Designing a small binder for serine acetyltransferase

An asparagine lies between two isoleucines on a strand of our target, serine acetyltransferase from the Terrabacteria group. This strand and the nearby loops form the site for a 65-residue minibinder. All structures here are computed, and calculation, not measurement, decides whether a mutation helps, harms or leaves binding unchanged.

The target sequence is MSHRGAVIINPKTVIGDNINIATGVTIGQTNRGEKQGCPVIGNRVWIGTNAVIVGKITIGDDVLIAPNSYVNVDIPSHSVVVGNPAKIMPRENATEGYINNIV

The starting binder is KVYIEGFKSANPTLFQLGSNVVKPPSEAVREQVLSSPRRYFRARGTLRRRDGRLVLEADSVEPLR

Structure prediction before any mutation:
């Protein structure tokens, strides 16, 4: 039995305020292994097109997740995340210009 | 509040932005979005669980580009 791609965000995911989720994003649980569980996502997080965020991980505040990133590790606050495998780059005000356009 | 962006669905009976189900704030807003020539929108609202799925119960839906 196949699943359609209609389920993008697992309902057990914890998501803070001022979150922007672009098209094609998957936020899901990992059902096996040491990271079994769903993500916890803080405030002021911008999640780019087709990004994948999976597992029992914590994403802090002020985090920009670039399009097409694959995130399966904890992300500290004030970060820009790029790529697969994801590269985490510290950046103060990482979401400035992306979230601040929401008044 | 949570913002979800996406292309409006071609299926008029299923109001979605990308793969995300959105409940528009009113029938008038739903009709405005579906009849619009714009394709990409951003909805703002609260994520709610309905029938085992997450639905964005929007308080606004606006074209983004």
């Amino acid at each position: 039995m196949s699943h359609r791609g209609a389920v993008i965000i697992n309902p057990k995911t914890v998501i803070g305020d001022n979150i922007n989720i672009a098209t094609g994003v998957t936020i899901g649980q990992t059902n096996r292994g040491e990271k079994q569980g769903c993500p916890v996502i803080g405030n002021r997080v911008w999640i780019g097109t087709n990004a994948v965020i999976v597992g029992k991980i914590t994403i802090g505040d002020d985090v920009l997740i670039a399009p097409n990133s694959y995130v399966n590790v904890d992300i500290p606050s004030h970060s820009v995340v790029v790529g697969n495998p994801a590269k985490i780059m510290p950046r103060e005000n990482a979401t400035e210009g992306y979230i601040n356009n929401i008044v | 509040k949570v913002y979800i962006e996406g292309f409006k669905s071609a299926n008029p009976t299923l109001f979605q932005l990308g793969s995300n189900v959105v409940k528009p704030p009113s029938e008038a807003v739903r009709e405005q979005v579906l009849s619009s020539p714009r394709r990409y929108f951003r909805a703002r609202g609260t994520l709610r669980r309905r029938d085992g799925r997450l639905v964005l119960e929007a308080d606004s839906v606006e074209p983004l580009r």

The binder's first strand pairs with target I19 and I21 through backbone hydrogen bonds, while its later strands reach target I9, P11 and T23. Mutations always refer to the binder. Each design is compared with the parent sequence, the best one so far.

We begin with E5L+R49W. Binder E5 hydrogen-bonds to target N20, touches A22 and pairs its backbone with I21 and T23, while binder R49 bonds to the backbone of target P11. Predicted binding is weaker, and no reliable pose emerges. Both mutations put hydrophobic bulk in place of a charged, hydrogen-bonding group, so either could be responsible.

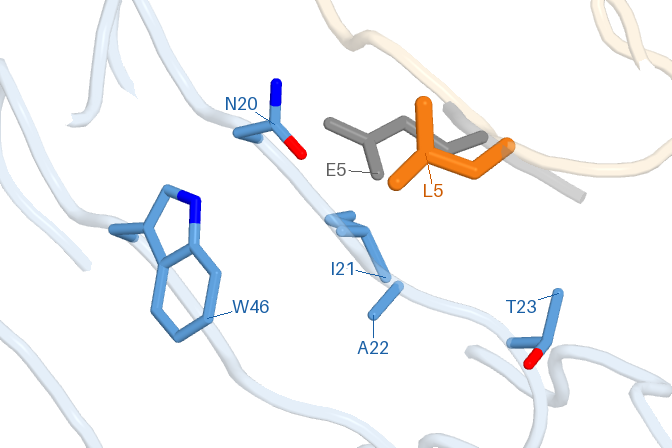
E5L near target N20, I21, A22 and T23, with the old side chain gray, the new one orange and target residues blue. Only one of the repeated predictions is pictured each time, with dashes for its possible hydrogen bonds; the text counts only contacts that most of the models share.

In Y40L+R42Q+R53K, binder Y40 starts against target T23, R42 grazes target N20 and I102, and R53 has no lasting contact. The design ranks about level, so the parent sequence stays. L40 loses touch with T23, Q42 hydrogen-bonds to target N20, and K53 remains unengaged. The loss and gain may cancel, or both may be minor.

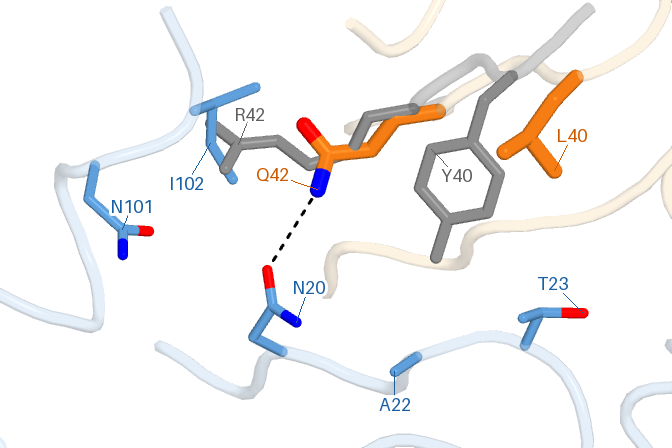
R42Q and Y40L near target N20, A22, T23 and I102.

Q16R+L54F changes binder Q16, which has no stable target contact, and L54, which rests against target I9 and P11. The modelled interface improves, and both mutations enter the parent sequence. F54 also reaches target N10, although binder Y3 loses target I102. A broad ring plausibly covers this largely nonpolar patch well, but R16, despite making no lasting contact, may also contribute.

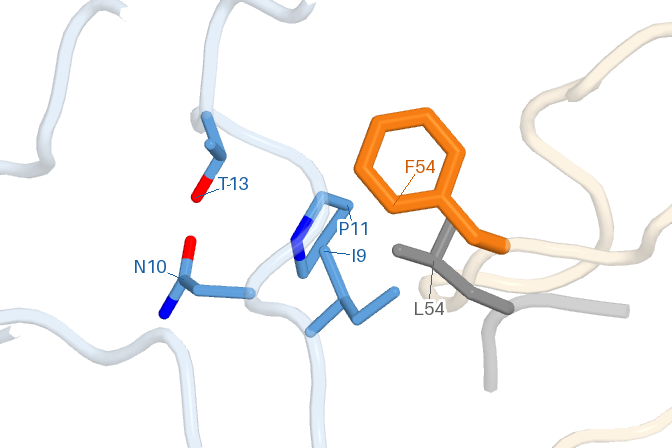
L54F beside target I9, N10, P11 and T13.

Y3F+Y40W alters two binder tyrosines. Y3 pairs its backbone with target I19 and I21 and lies against target N20, while Y40 meets target T23. The predicted effect is negative, and the binder cannot be placed with confidence. The missing hydroxyl at position 3 may matter, or tryptophan may be too bulky at 40.

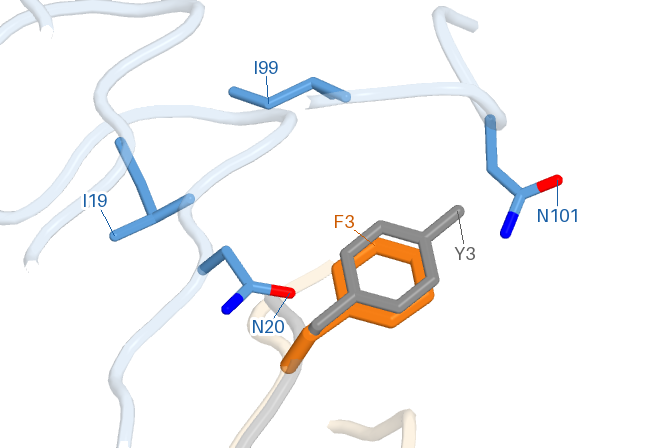
Y3F near target I19, N20, I99 and N101.

V2A+Y3F combines the same change at binder Y3 with shortening V2, which leans on target I19. This design ranks lower, again without a trustworthy pose. The shared mutation casts suspicion on the lost hydroxyl, though alanine also offers target I19 less nonpolar surface.

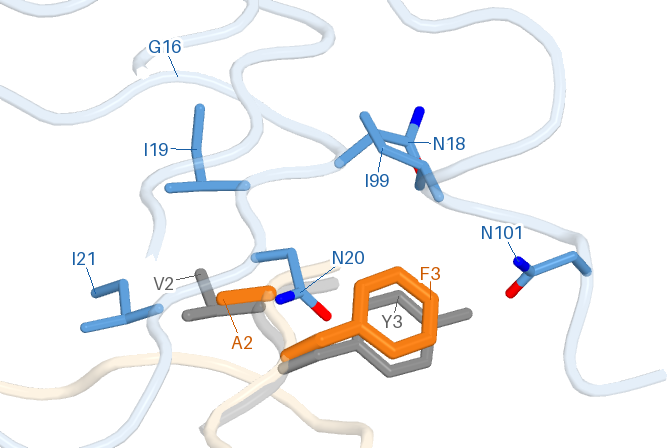
Y3F and V2A near target N18, I19, N20 and I21.

Next is S19D+F54L, where binder S19 touches target A6 and F54 covers target I9, N10 and P11. Predicted binding is essentially unchanged, and the parent sequence is kept. D19 only brushes target G5, and L54 holds I9 and P11 but not N10. Unless D19 compensates, phenylalanine offers little over leucine here, which cautions against crediting it alone for the earlier gain.

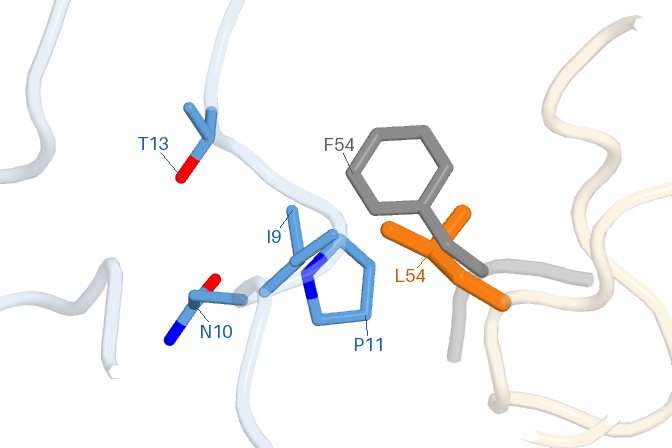
F54L beside target I9, N10, P11 and T13.

E5Y+R42L replaces binder E5 and R42, both hydrogen-bonded to target N20 in the parent sequence. The modelled interface deteriorates sharply, leaving no dependable pose. An asparagine amide both donates and accepts hydrogen bonds, so glutamate and arginine suit it, and removing both probably leaves it poorly matched.

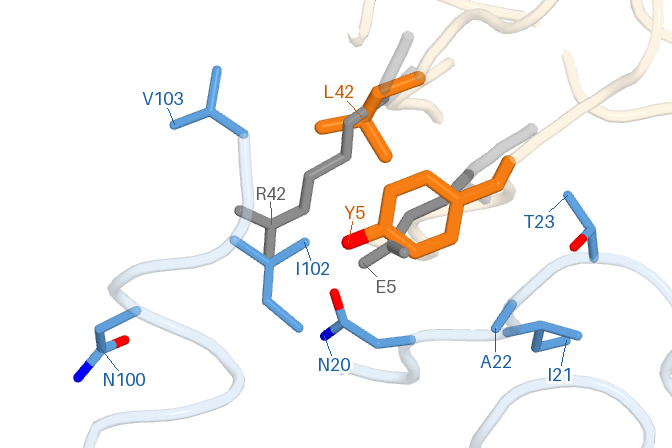
E5Y and R42L around target N20, A22, T23 and I102.

Y3K+I4M changes binder Y3, which lies against target N20, and I4, which lightly touches target I21. Predicted binding is much weaker, and the placement is uncertain. Tyrosine and isoleucine both favor strands, so their more flexible replacements may loosen the paired segment as well as lose packing.

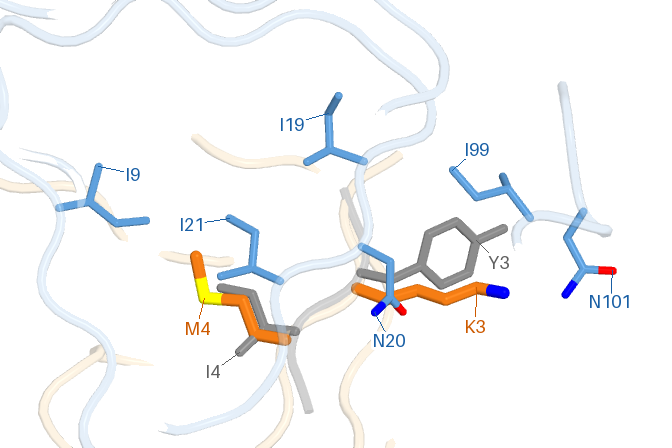
Y3K and I4M near target I9, I19, N20 and I21.

With E5V+R44L, the binder gives up the glutamate bonded to target N20 and an arginine with no persistent contact. The design ranks far lower and has no convincing pose. Valine suits a strand but its side chain cannot hydrogen-bond, suggesting that position 5 needs more than a good backbone shape. R44L may add to the cost.

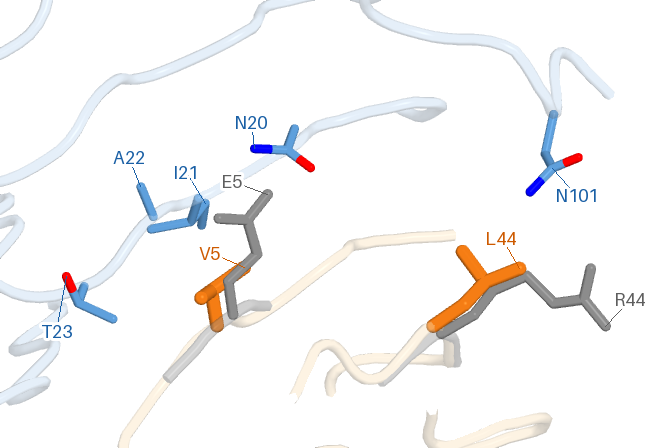
E5V and R44L near target N20, A22, T23 and N101.

Y3H+S9D+N20D involves binder Y3, against target N20; binder S9, without a lasting contact; and the binder's own N20, which skims target I9. The predicted effect is negative, with no well-defined complex. Histidine may be too small to replace tyrosine, and a charge beside the target's isoleucine could also be unfavorable.

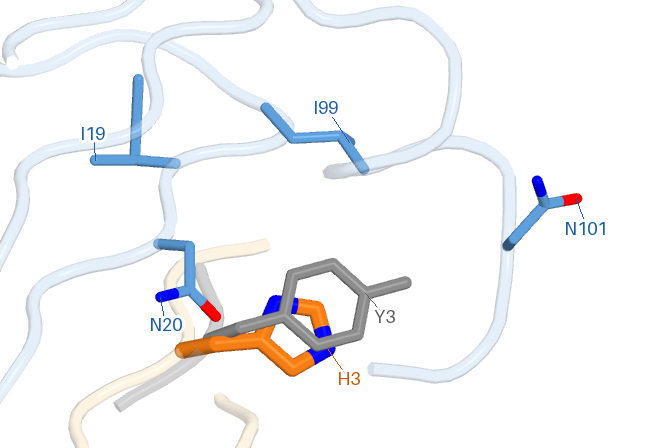
Y3H near target I19, N20, I99 and N101.

In V2A+K8F+F54L, binder V2 starts against target I19, K8 has no steady partner, and F54 lies over target I9 to P11. Predicted binding is far weaker, and no pose is secure. Since F54L was tolerated alongside S19D, lost packing at position 2 or the new ring at 8 seems the likelier cause.

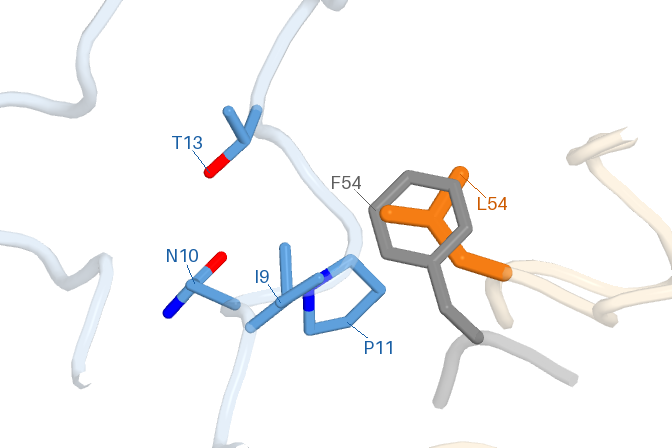
F54L near target I9, N10, P11 and T13.

K1R+Y3Q changes binder K1, whose backbone bonds to target D17 and N18, and Y3, which lies against target N20. The design ranks lower and yields no reliable placement. Arginine preserves the charge, so losing the tyrosine ring is the more natural suspect, though the two are not separated.

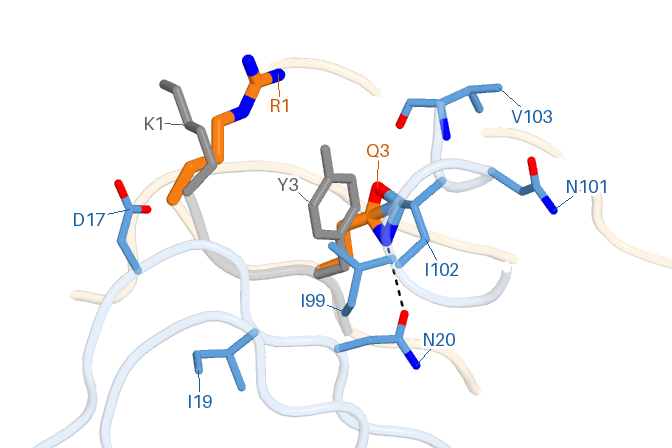
Y3Q and K1R near target D17, I19, N20 and I99.

K1S+N20I revisits binder K1, bonded to target D17 and N18, and binder N20, in faint contact with target I9. Predicted binding is stronger, and both mutations are carried forward. S1 keeps those backbone bonds and extends the pairing to target I19. Binder I20 settles against target I9, and F54 gains target I15. Longer strand pairing and a better hydrophobic match could each contribute.

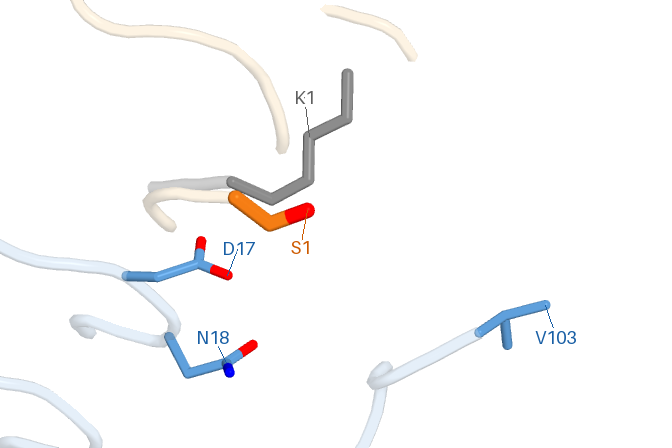
K1S near target D17, N18 and V103.

E5K+R49K places lysine at binder E5, bonded to target N20, and at R49, bonded to the backbone of target P11 and T13. The predicted effect is strongly negative. K5 keeps the pairing with target I21 but loses N20 and T23, and K49 holds P11 but not T13. Binder R42 also releases target N20, and F54 loses target I15. Lysine cannot accept hydrogen bonds as glutamate does, and it spreads its donors less widely than arginine, which may explain the losses.

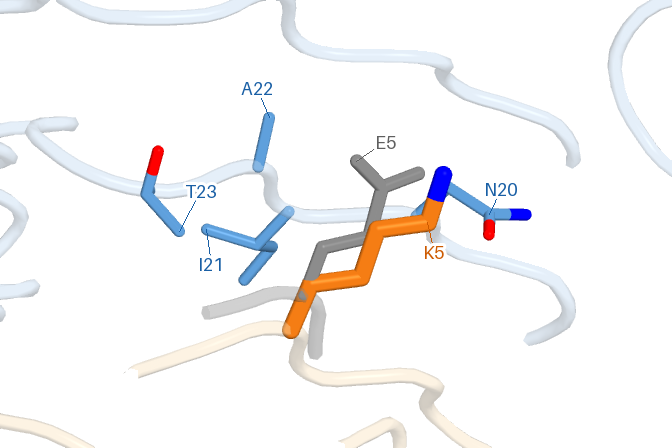
E5K beside target N20, I21, A22 and T23.

G6A+V21P alters binder G6, which grazes target T23, and V21, which has no stable target contact. The design ranks higher and becomes the parent sequence. A6 lightly meets target G5, V7 and T23, while P21 makes no lasting contact. Binder I20 gains target V7, but I4 and E5 stop packing against target I21 and A22. These mixed shifts hardly explain the gain, though both mutations may usefully stiffen the backbone.

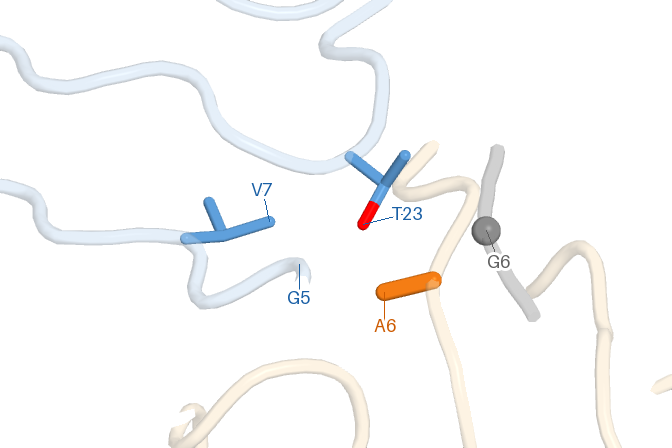
G6A among target G5, V7 and T23.

A6V+R53M enlarges binder A6, close to target G5, V7 and T23, and replaces R53, now just reaching target P11. The modelled interface deteriorates greatly. V6 brushes only T23, and M53 still skims P11. Binder I4 and E5 gain packing, but E5 loses its backbone bond to target T23. A branched side chain may pry the strands apart here, although R53M could share the blame.

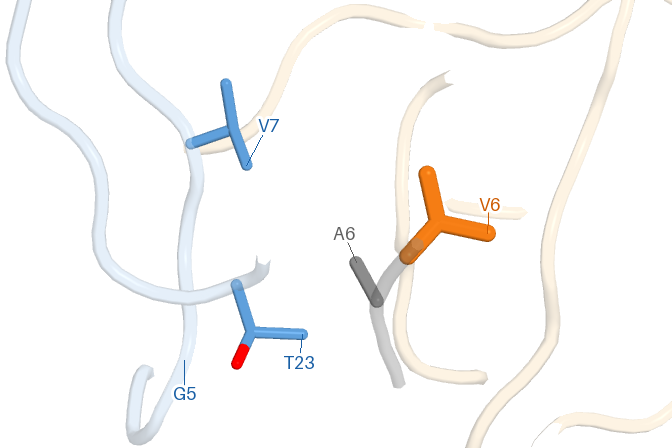
A6V among target G5, V7 and T23.

V2I+E5V changes binder V2, against target I19, and E5, whose backbone pairs with target I21 and T23. Predicted binding is much weaker, with no credible pose. V2I is conservative, so E5V is the likelier cause, even though the glutamate shows no steady side-chain bond in this parent sequence.

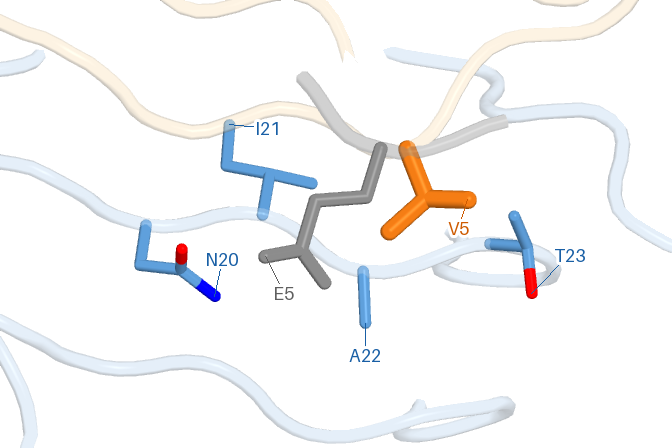
E5V near target N20, I21, A22 and T23.

In F7Y+S19G+R39P, binder F7 initially brushes target R4, G5 and T23, S19 skims target A6 and V7, and R39 has no lasting contact. The predicted effect is positive, and all three mutations are kept. Y7 lies against target R4, P39 just reaches it, and G19 has no steady contact. Binder Y3 gains target I99, and E5 regains its bond to target N20. Tyrosine suits an arginine's flat, charged end, while glycine and proline may help shape the loops, but their shares are unknown.

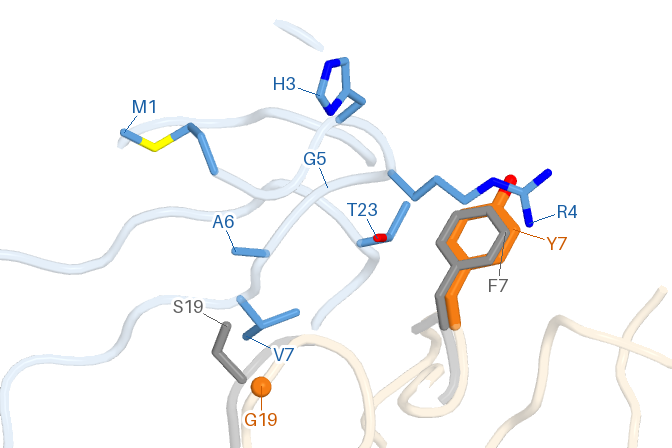
F7Y and S19G near target R4, G5, A6, V7 and T23.

Y3E+I20L replaces binder Y3, which now touches target N20 and I99 and hydrogen-bonds to N100, and binder I20, which rests on target V7. The design ranks far lower. E3 keeps the backbone pairing and bonds to target N20, but loses I99 and N100. Binder E5 and R42 both release target N20, L20 only grazes target V7, and R44 picks up target N101. The new glutamate may disrupt the polar network, while leucine seems to fit less snugly.

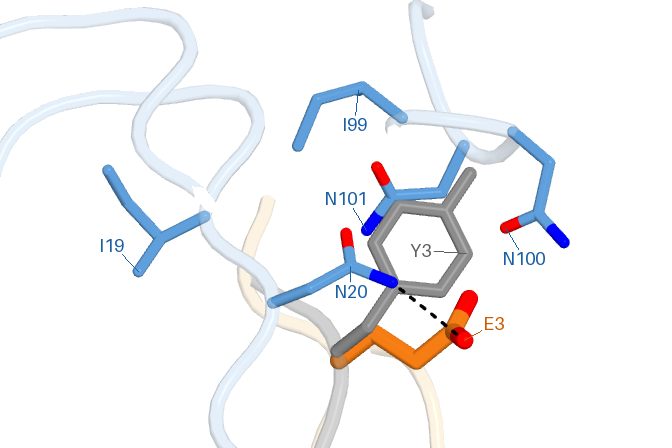
Y3E near target I19, N20, I99 and N100.

The best design carries K1S+G6A+F7Y+Q16R+S19G+N20I+V21P+R39P+L54F. It ranks far higher than the start, and its modelled interface is confident.

Its sequence is SVYIEAYKSANPTLFRLGGIPVKPPSEAVREQVLSSPRPYFRARGTLRRRDGRFVLEADSVEPLR

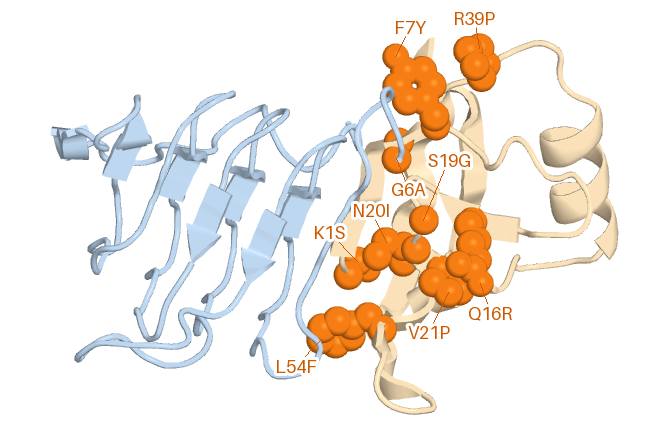
The whole final complex, with the target pale blue, the binder pale orange and side chains that differ from the start as orange spheres.

The predictions favor a binder whose positions 1, 3 and 5 pair through the backbone with the target stretch from D17 to T23, with binder G18 adding a backbone bond to target V7. Around target N20 they favor glutamate at binder position 5, arginine or perhaps glutamine at 42, and tyrosine at 3, whose ring and hydroxyl suit target I99 and N100. Every design replacing Y3 or E5 ranks lower, though always with another mutation present.

Nonpolar target patches appear to want matching binder side chains: valine at 2 for target I19, isoleucine at 20 for target V7, and phenylalanine or leucine at 54 for target I9 and P11. The best design also sets binder Y7 against target R4, Y40 against target T23, and R49 against the backbone of target P11 and T13. The predictions argue against shrinking position 2, crowding position 6, or trading the polar groups around target N20 for hydrophobic ones.